The target is the Rho termination protein from unclassified Acidobacteriota, possibly just one domain of it.

Target sequence: MEWKDLEKMTVLKLREEALKFPEIEGVHGKNKEQLMDELAKSLGIEKPHVHFAEKVVHTKSDLKHKIKELKTERENVLQAHDHKKLHDVRRQVHKLKHEIRKIEAKAAHS

Starting antibody Fv, numbered sequentially along each chain: VH: QVQLVQSGAEVKKPGASVKVSCKASGYTFKRYFIHWVRQAPGQGLEWMGYINPVTGKAKYNEKFKGKATMTSDTSASTAYMELSSLRSDDTAVYYCARSEPFGPLSFDYWGQGTTVTVSS VL: DIVMTQSPSTLSASVGDRVTITCKASQSISKHLAWYQQKPGKAPKLLISDASTLQSGVPSRFSGSGSGTEFTLTISSLQPDDFATYFCQQGLKSPLTFGQGTKLEIK

Predicted complex (target, then binder):
Amino acid sequence: MEWKDLEKMTVLKLREEALKFPEIEGVHGKNKEQLMDELAKSLGIEKPHVHFAEKVVHTKSDLKHKIKELKTERENVLQAHDHKKLHDVRRQVHKLKHEIRKIEAKAAHS
Amino acid sequence: QVQLVQSGAEVKKPGASVKVSCKASGYTFKRYFIHWVRQAPGQGLEWMGYINPVTGKAKYNEKFKGKATMTSDTSASTAYMELSSLRSDDTAVYYCARSEPFGPLSFDYWGQGTTVTVSS
Amino acid sequence: DIVMTQSPSTLSASVGDRVTITCKASQSISKHLAWYQQKPGKAPKLLISDASTLQSGVPSRFSGSGSGTEFTLTISSLQPDDFATYFCQQGLKSPLTFGQGTKLEIK
């Protein structure tokens, strides 16, 4: 039994299996990702790692907040006619949007 | 090659405790539940509960909560069941049996049984 | 609790007979049913899992069928080695429960 075998199951089947484990509480209130996490722990199955680069891991909310700040700075830099800073700010916004897409893509496997 | 070997017969007085062992071999111990099933003289089979060797957690038939305690020692590939406050109606053969933890629970290999006799 | 009721409780038959044993569940158990054979002084032996899946090493004269609440174990041509007690067991819900057993005796 591997993680991918759990992924193939319906929520109803995962719920049925989870009821066998006394350590898994509130089975009917859990979504598929929660049931898979609990079952993997109780079965001794390793969950595939979700890796980010060696940099600090950020939440989607943190990244969206940072993008909002950079867009405000972009407007100020535009008014100041600082072409070098404008290029750097645009690069940073693009990089953070890419990181959000990576988080969203990995979450779709839940 | 899969084997479950249980400890020997026990004769106990009312009020005593007994601990039955079930040593597994020929497979990966952590991949299967170990169940305990009793059979009183001349009677059918009664499921008592199981131990999950991955987590060390047991699930009990409500009838046996407070009577039975199920544990395992993964390093020794051994499951245990302790029966407390023994009474004469605890006289039975106690089997261990394994199941896959996933899908419908059925018992593909059984221990030879341990006879526990409780008499004054 | 899911009550498992077997019929008949005792069955007398001769070598070569076709034998059926039935098991009825008090509520649907889908196909989560196992059959065991037990001889005196011995542990039960799994014959069939998932209502119809024959276990390795079990003779092909044994077969199982059914789904929901009603299940059968069939021995197509009874052999001397088949005289034993047979149990059904549901594996769907805790507590796991067995039928009361069917003793198959030589006629």

Every structure here is a prediction, and each verdict on binding is computed from the modelled interface, not measured.

## Candidate 1: heavy T55->V

Heavy T55->V, in CDR-H2, is predicted to leave binding about the same, so the starting design remains the incumbent. The threonine hydrogen-bonds to target E23 and rests against both E23 and S42. Valine has nearly the same shape but no hydroxyl, and it only grazes target E23, K41 and S42. Losing the hydrogen bond at no apparent cost suggests that it contributes little in this setting.

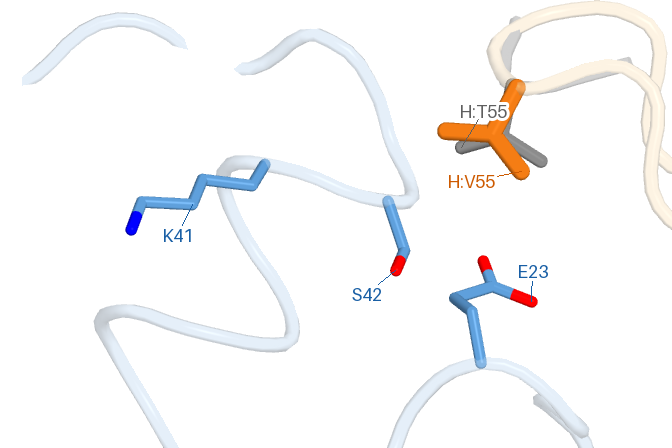
Heavy T55->V is shown with the old side chain in gray, the new one in orange, and target E23, K41 and S42 in blue. Dashes in these pictures mark polar contacts in a single prediction; the text counts only contacts that most of the models share.

## Candidate 2: heavy F102->L

In CDR-H3, heavy F102->L is predicted to strengthen binding, and this candidate becomes the incumbent. Phenylalanine lies against target M1, M9 and E17. Leucine keeps M1 and E17 but trades M9 for target L43. Both side chains are hydrophobic, so the gain probably comes from shape: a branched leucine may settle among the target's methionine and leucine side chains more easily than a flat ring.

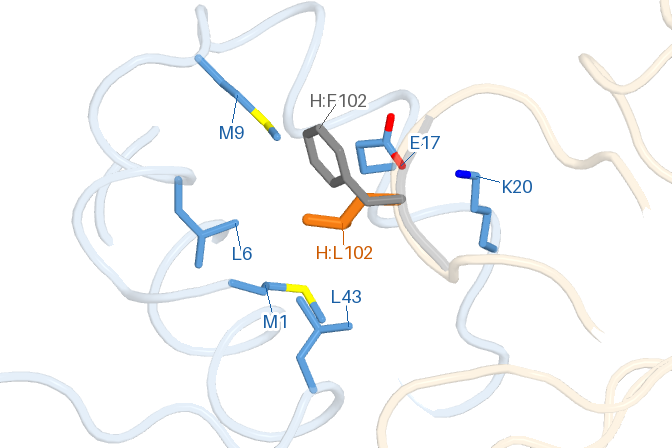
Heavy F102->L is shown among target M1, L6, M9, E17, K20 and L43, with the old binder laid onto the new pose.

## Candidate 3: heavy G26->Q and T55->I

Together, heavy G26->Q and T55->I are predicted to weaken binding, and neither is kept. Heavy position 26, in CDR-H1, has no consistent contact with the target as either glycine or glutamine. The incumbent's heavy T55 touches target E23 and S42, whereas isoleucine keeps only E23. That makes position 55 the more visible suspect, although this pair alone cannot separate the two mutations.

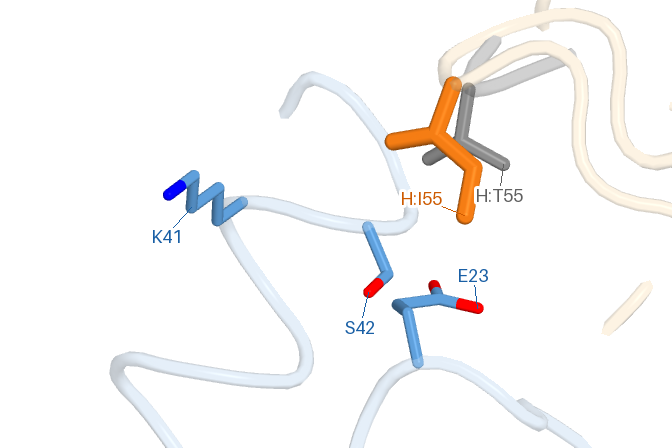
Heavy T55->I appears beside target E23, K41 and S42.

## Candidate 4: heavy E100->P

Predicted binding is essentially unchanged by heavy E100->P, and the incumbent stays. Neither residue makes a lasting contact with the target from this CDR-H3 position. Proline removes a negative charge and restricts the backbone, and the loop seems to accept both changes without profiting from them.

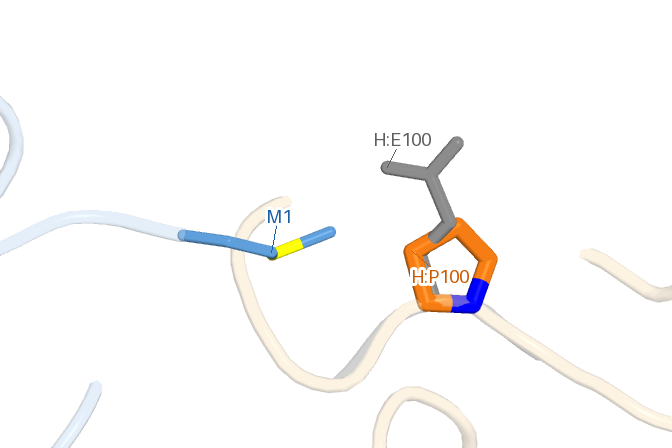
Heavy E100->P is drawn with target M1.

## Candidate 5: heavy P101->S

One residue along, heavy P101->S is predicted to weaken binding and is dropped. Proline sits against target M1 and L43 while its backbone hydrogen-bonds to target K20. Serine loses that bond and merely brushes target E17, K20, F21 and L43. A small polar side chain is probably a poor match for this greasy patch, and it may also hold the loop less firmly.

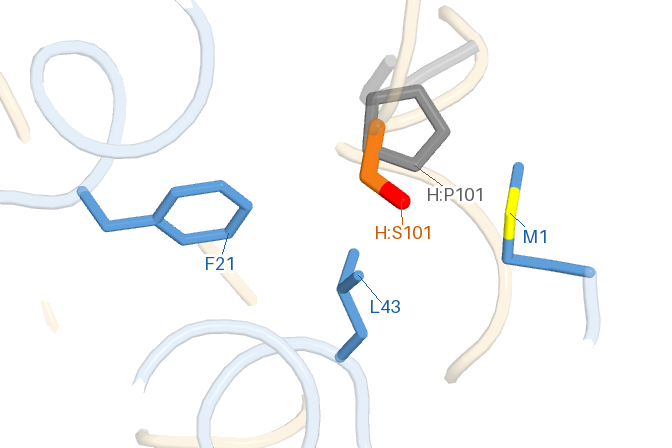
Heavy P101->S is shown with target M1, F21 and L43.

## Candidate 6: heavy R31->D

The charge reversal heavy R31->D, in CDR-H1, is predicted to weaken binding, so the arginine stays. It makes only glancing contact with target M1, and aspartate has no stable contact at all. Elsewhere, heavy N52 gains a hydrogen bond to target E23. These small shifts do not explain the result, though a negative charge may be unwelcome at this position.

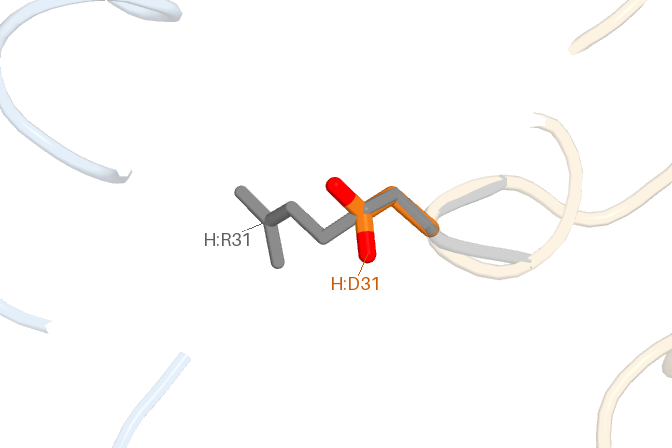
Heavy R31->D is shown with the old binder laid onto the new pose and no target residue close enough to draw.

## Candidate 7: heavy G103->R

Heavy G103->R is predicted to weaken binding sharply and is discarded. The backbone of this CDR-H3 glycine hydrogen-bonds to target E17 and K20, both on a helix. With arginine, the complex cannot be modelled reliably, so its new contacts are unknown. A likely reading is that glycine, having no side chain, lets the loop approach the helix in a way that bulky arginine cannot.

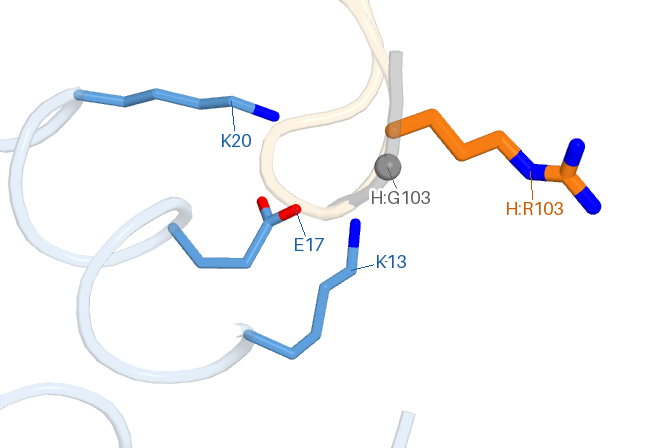
Heavy G103->R is drawn with target K13, E17 and K20.

## Candidate 8: heavy T55->I

On its own, heavy T55->I is predicted to weaken binding, leaving the incumbent in place. As in candidate 3, isoleucine keeps the contact with target E23 and loses the one with S42, so that earlier decline need not involve heavy G26->Q. Valine was tolerated in the starting design, which suggests that the trouble is the extra nonpolar bulk more than the missing hydroxyl.

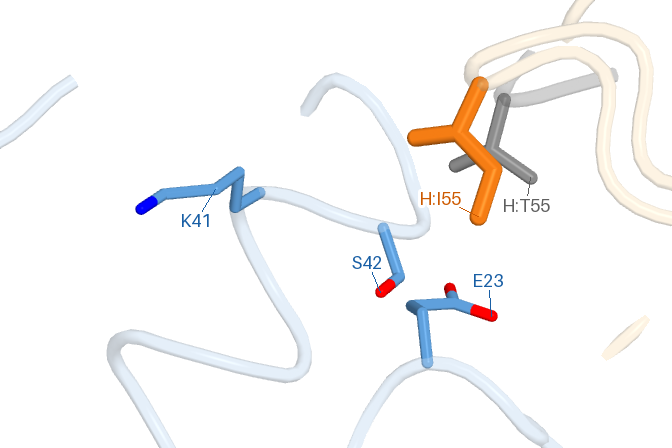
Heavy T55->I is shown next to target E23, K41 and S42.

## Candidate 9: heavy P101->L

Heavy P101->L is predicted to strengthen binding greatly, and it joins heavy L102 in a new incumbent. Leucine preserves the backbone hydrogen bond to target K20 and the contact with L43, and it leans on target F21 where proline touched M1. Neighbouring loops gain too: heavy F33 now meets target K20, and heavy N52 touches target F21 and hydrogen-bonds to E23.

Since leucine does so well without proline's ring, rigidity is unlikely to be what serine lacked. The order of serine, proline and leucine fits better with a site that rewards more hydrophobic surface.

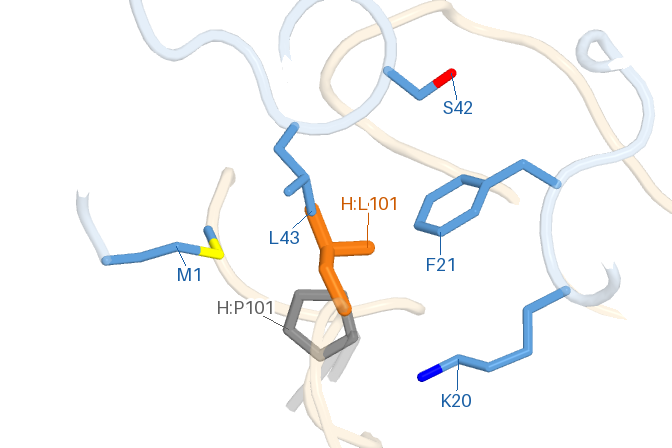
Heavy P101->L is shown among target M1, K20, F21, S42 and L43.

## Candidate 10: heavy K57->A

Trimming a CDR-H2 side chain with heavy K57->A makes no real difference to predicted binding, and the mutation is not carried forward. Lysine lies against target E23, while alanine touches both P22 and E23. Nearby, heavy K59 loses its hydrogen bond to the backbone of target L19. The gain and loss may cancel, and the positive charge at heavy 57 appears dispensable despite the adjacent glutamate.

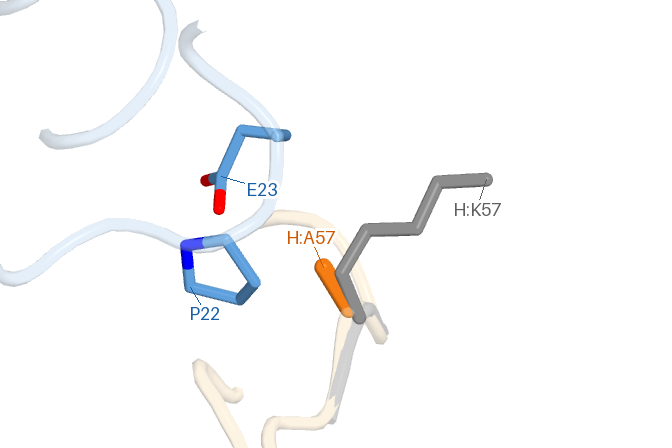
Heavy K57->A appears beside target P22 and E23, with the old binder laid onto the new pose.

## Candidate 11: heavy F33->G and L105->I

The pairing of heavy F33->G and L105->I is predicted to weaken binding and is set aside. In CDR-H1, the phenylalanine covers target K20 and F21, and glycine holds neither. In CDR-H3, isoleucine touches target K20 just as leucine does.

CDR-H2 changes as well. Heavy N52 loses target F21, and heavy N52 and T55 both lose their hydrogen bonds to target E23, while heavy V54 picks up target G44. Removing the aromatic ring is the likelier cause, but neither mutation is tested alone.

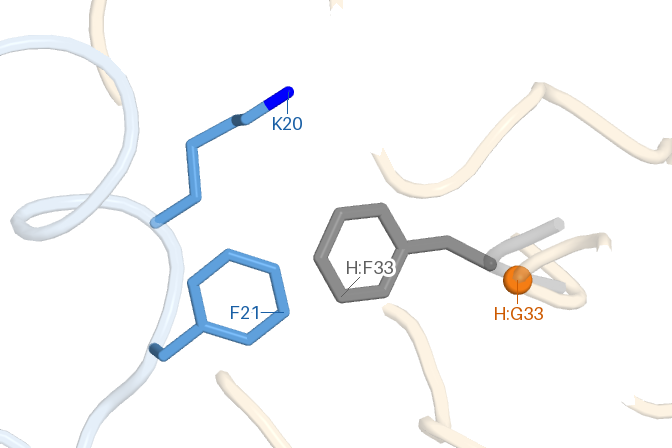
Heavy F33->G is drawn with target K20 and F21.

## Candidate 12: heavy E100->D

Heavy E100->D is predicted to weaken binding, so the incumbent keeps its glutamate. Both acids only skim target K20, but with aspartate, heavy K59 loses its hydrogen bond to the backbone of target L19. The same bond disappears without a net penalty in candidate 10, so the contacts leave this result unexplained. Given that proline was tolerated earlier, aspartate may have its own effect on the loop's shape.

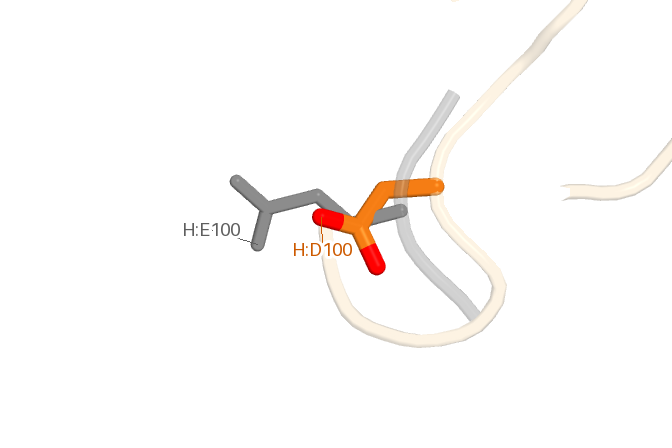
Heavy E100->D is shown with no target residue near enough to draw.

## Candidate 13: heavy R31->N and T55->N

Heavy R31->N and T55->N are jointly predicted to strengthen binding, and both enter the incumbent. At heavy 31, asparagine rests against target M1, as arginine does by this stage. At heavy 55, asparagine keeps the hydrogen bond to target E23 but gives up threonine's close fit against E23 and S42. Heavy N52 also loses its contact with target F21 and its bond to E23, and heavy V54 loses target S42.

The contacts therefore do not account for the gain. An amide may suit the polar surroundings of target E23, but neither mutation can take the credit alone.

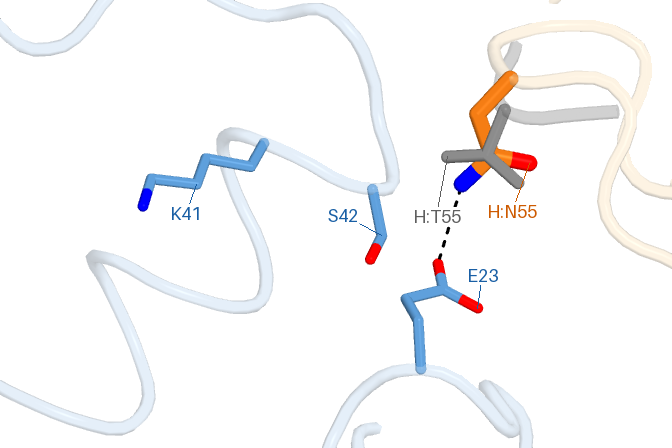
Heavy T55->N is shown beside target E23, K41 and S42.

## Candidate 14: heavy N52->I and V54->A

Combining heavy N52->I and V54->A in CDR-H2 is predicted to weaken binding severely, and the incumbent stands. Asparagine hydrogen-bonds to the backbone of target S42. Isoleucine's side chain cannot do that, and it lies against target F21 instead. Meanwhile, alanine gives up valine's contact with target L43 and scarcely reaches S42. A polar anchor and a hydrophobic contact vanish together at the end of this target helix, and either loss or both could be responsible.

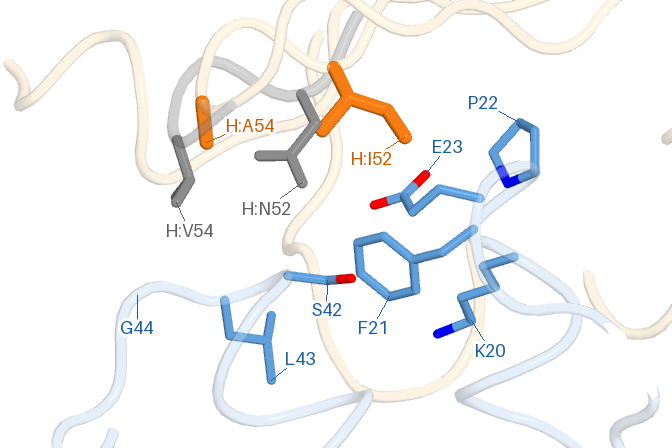
Heavy N52->I and V54->A are shown with target residues including F21, E23, S42 and L43.

## Candidate 15: heavy N52->D and K57->H

With heavy N52->D and K57->H, binding is predicted to weaken drastically, and both are rejected. In the incumbent, heavy N52 bonds to the backbone of target S42 and heavy K57 lies against target E23. The variant yields no trustworthy pose to compare.

Aspartate lacks asparagine's hydrogen-bond donor, and the pair makes CDR-H2 more negative near target E23, which could cause repulsion. The earlier tolerance of alanine at heavy 57 points toward position 52, without clearing histidine.

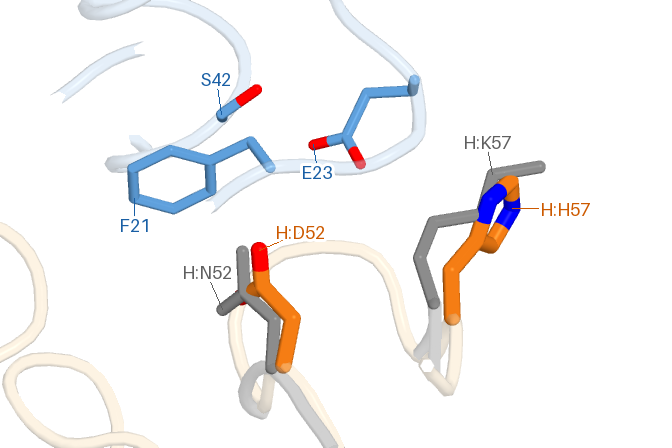
Heavy N52->D and K57->H are drawn with target F21, E23 and S42, with the variant laid onto the earlier design's pose.

## The best design and what the predictions favor

The best design overall is candidate 13, which carries heavy R31->N, T55->N, P101->L and F102->L. Its interface is modelled with confidence, and it is predicted to bind far more strongly than the start.

Final sequence: VH: QVQLVQSGAEVKKPGASVKVSCKASGYTFKNYFIHWVRQAPGQGLEWMGYINPVNGKAKYNEKFKGKATMTSDTSASTAYMELSSLRSDDTAVYYCARSELLGPLSFDYWGQGTTVTVSS VL: DIVMTQSPSTLSASVGDRVTITCKASQSISKHLAWYQQKPGKAPKLLISDASTLQSGVPSRFSGSGSGTEFTLTISSLQPDDFATYFCQQGLKSPLTFGQGTKLEIK

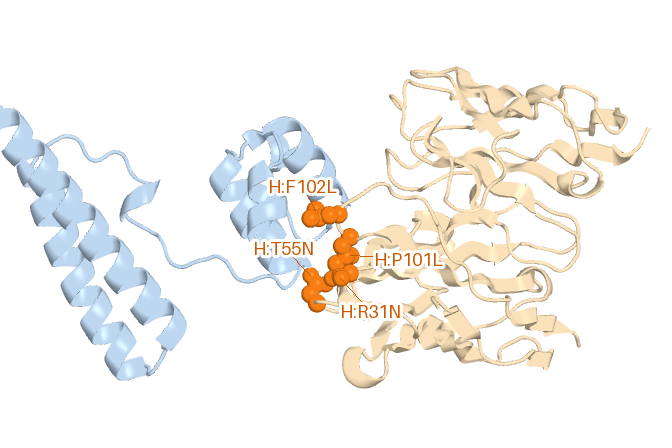
The whole final complex is shown with the target in pale blue, the binder in pale orange, and side chains that differ from the start as orange spheres.

The predictions favor a CDR-H3 that brings aliphatic side chains to the target's hydrophobic patch. In the final model, heavy L101 covers target M1, F21 and L43, while heavy L102 reaches target M1, L6, M9, E17 and L43. Each leucine is supported by a single-mutation comparison, with the larger predicted gain at 101. Beside them, glycine is favored at heavy 103, where the backbone bonds to target E17 and K20.

Target K20 is a hub, also met by heavy F33, Y50, L101 and L105, and keeping the ring at heavy 33 looks prudent. In CDR-H2, the favored combination is a neutral hydrogen-bond donor at 52 for the backbone of target S42, valine at 54 against target L43, and a small polar residue at 55 facing target E23. Asparagine at heavy 55 is supported only alongside asparagine at heavy 31. The hydrogen bonds from heavy Y50 and K59 to the target backbone, and from light H32 to target E16, come from residues that were never varied.

The predictions argue against serine at heavy 101, arginine at 103, isoleucine at 55, and aspartate at 31 or 100. Replacing heavy N52 also looks risky, since both pairs that do so are predicted to weaken binding greatly.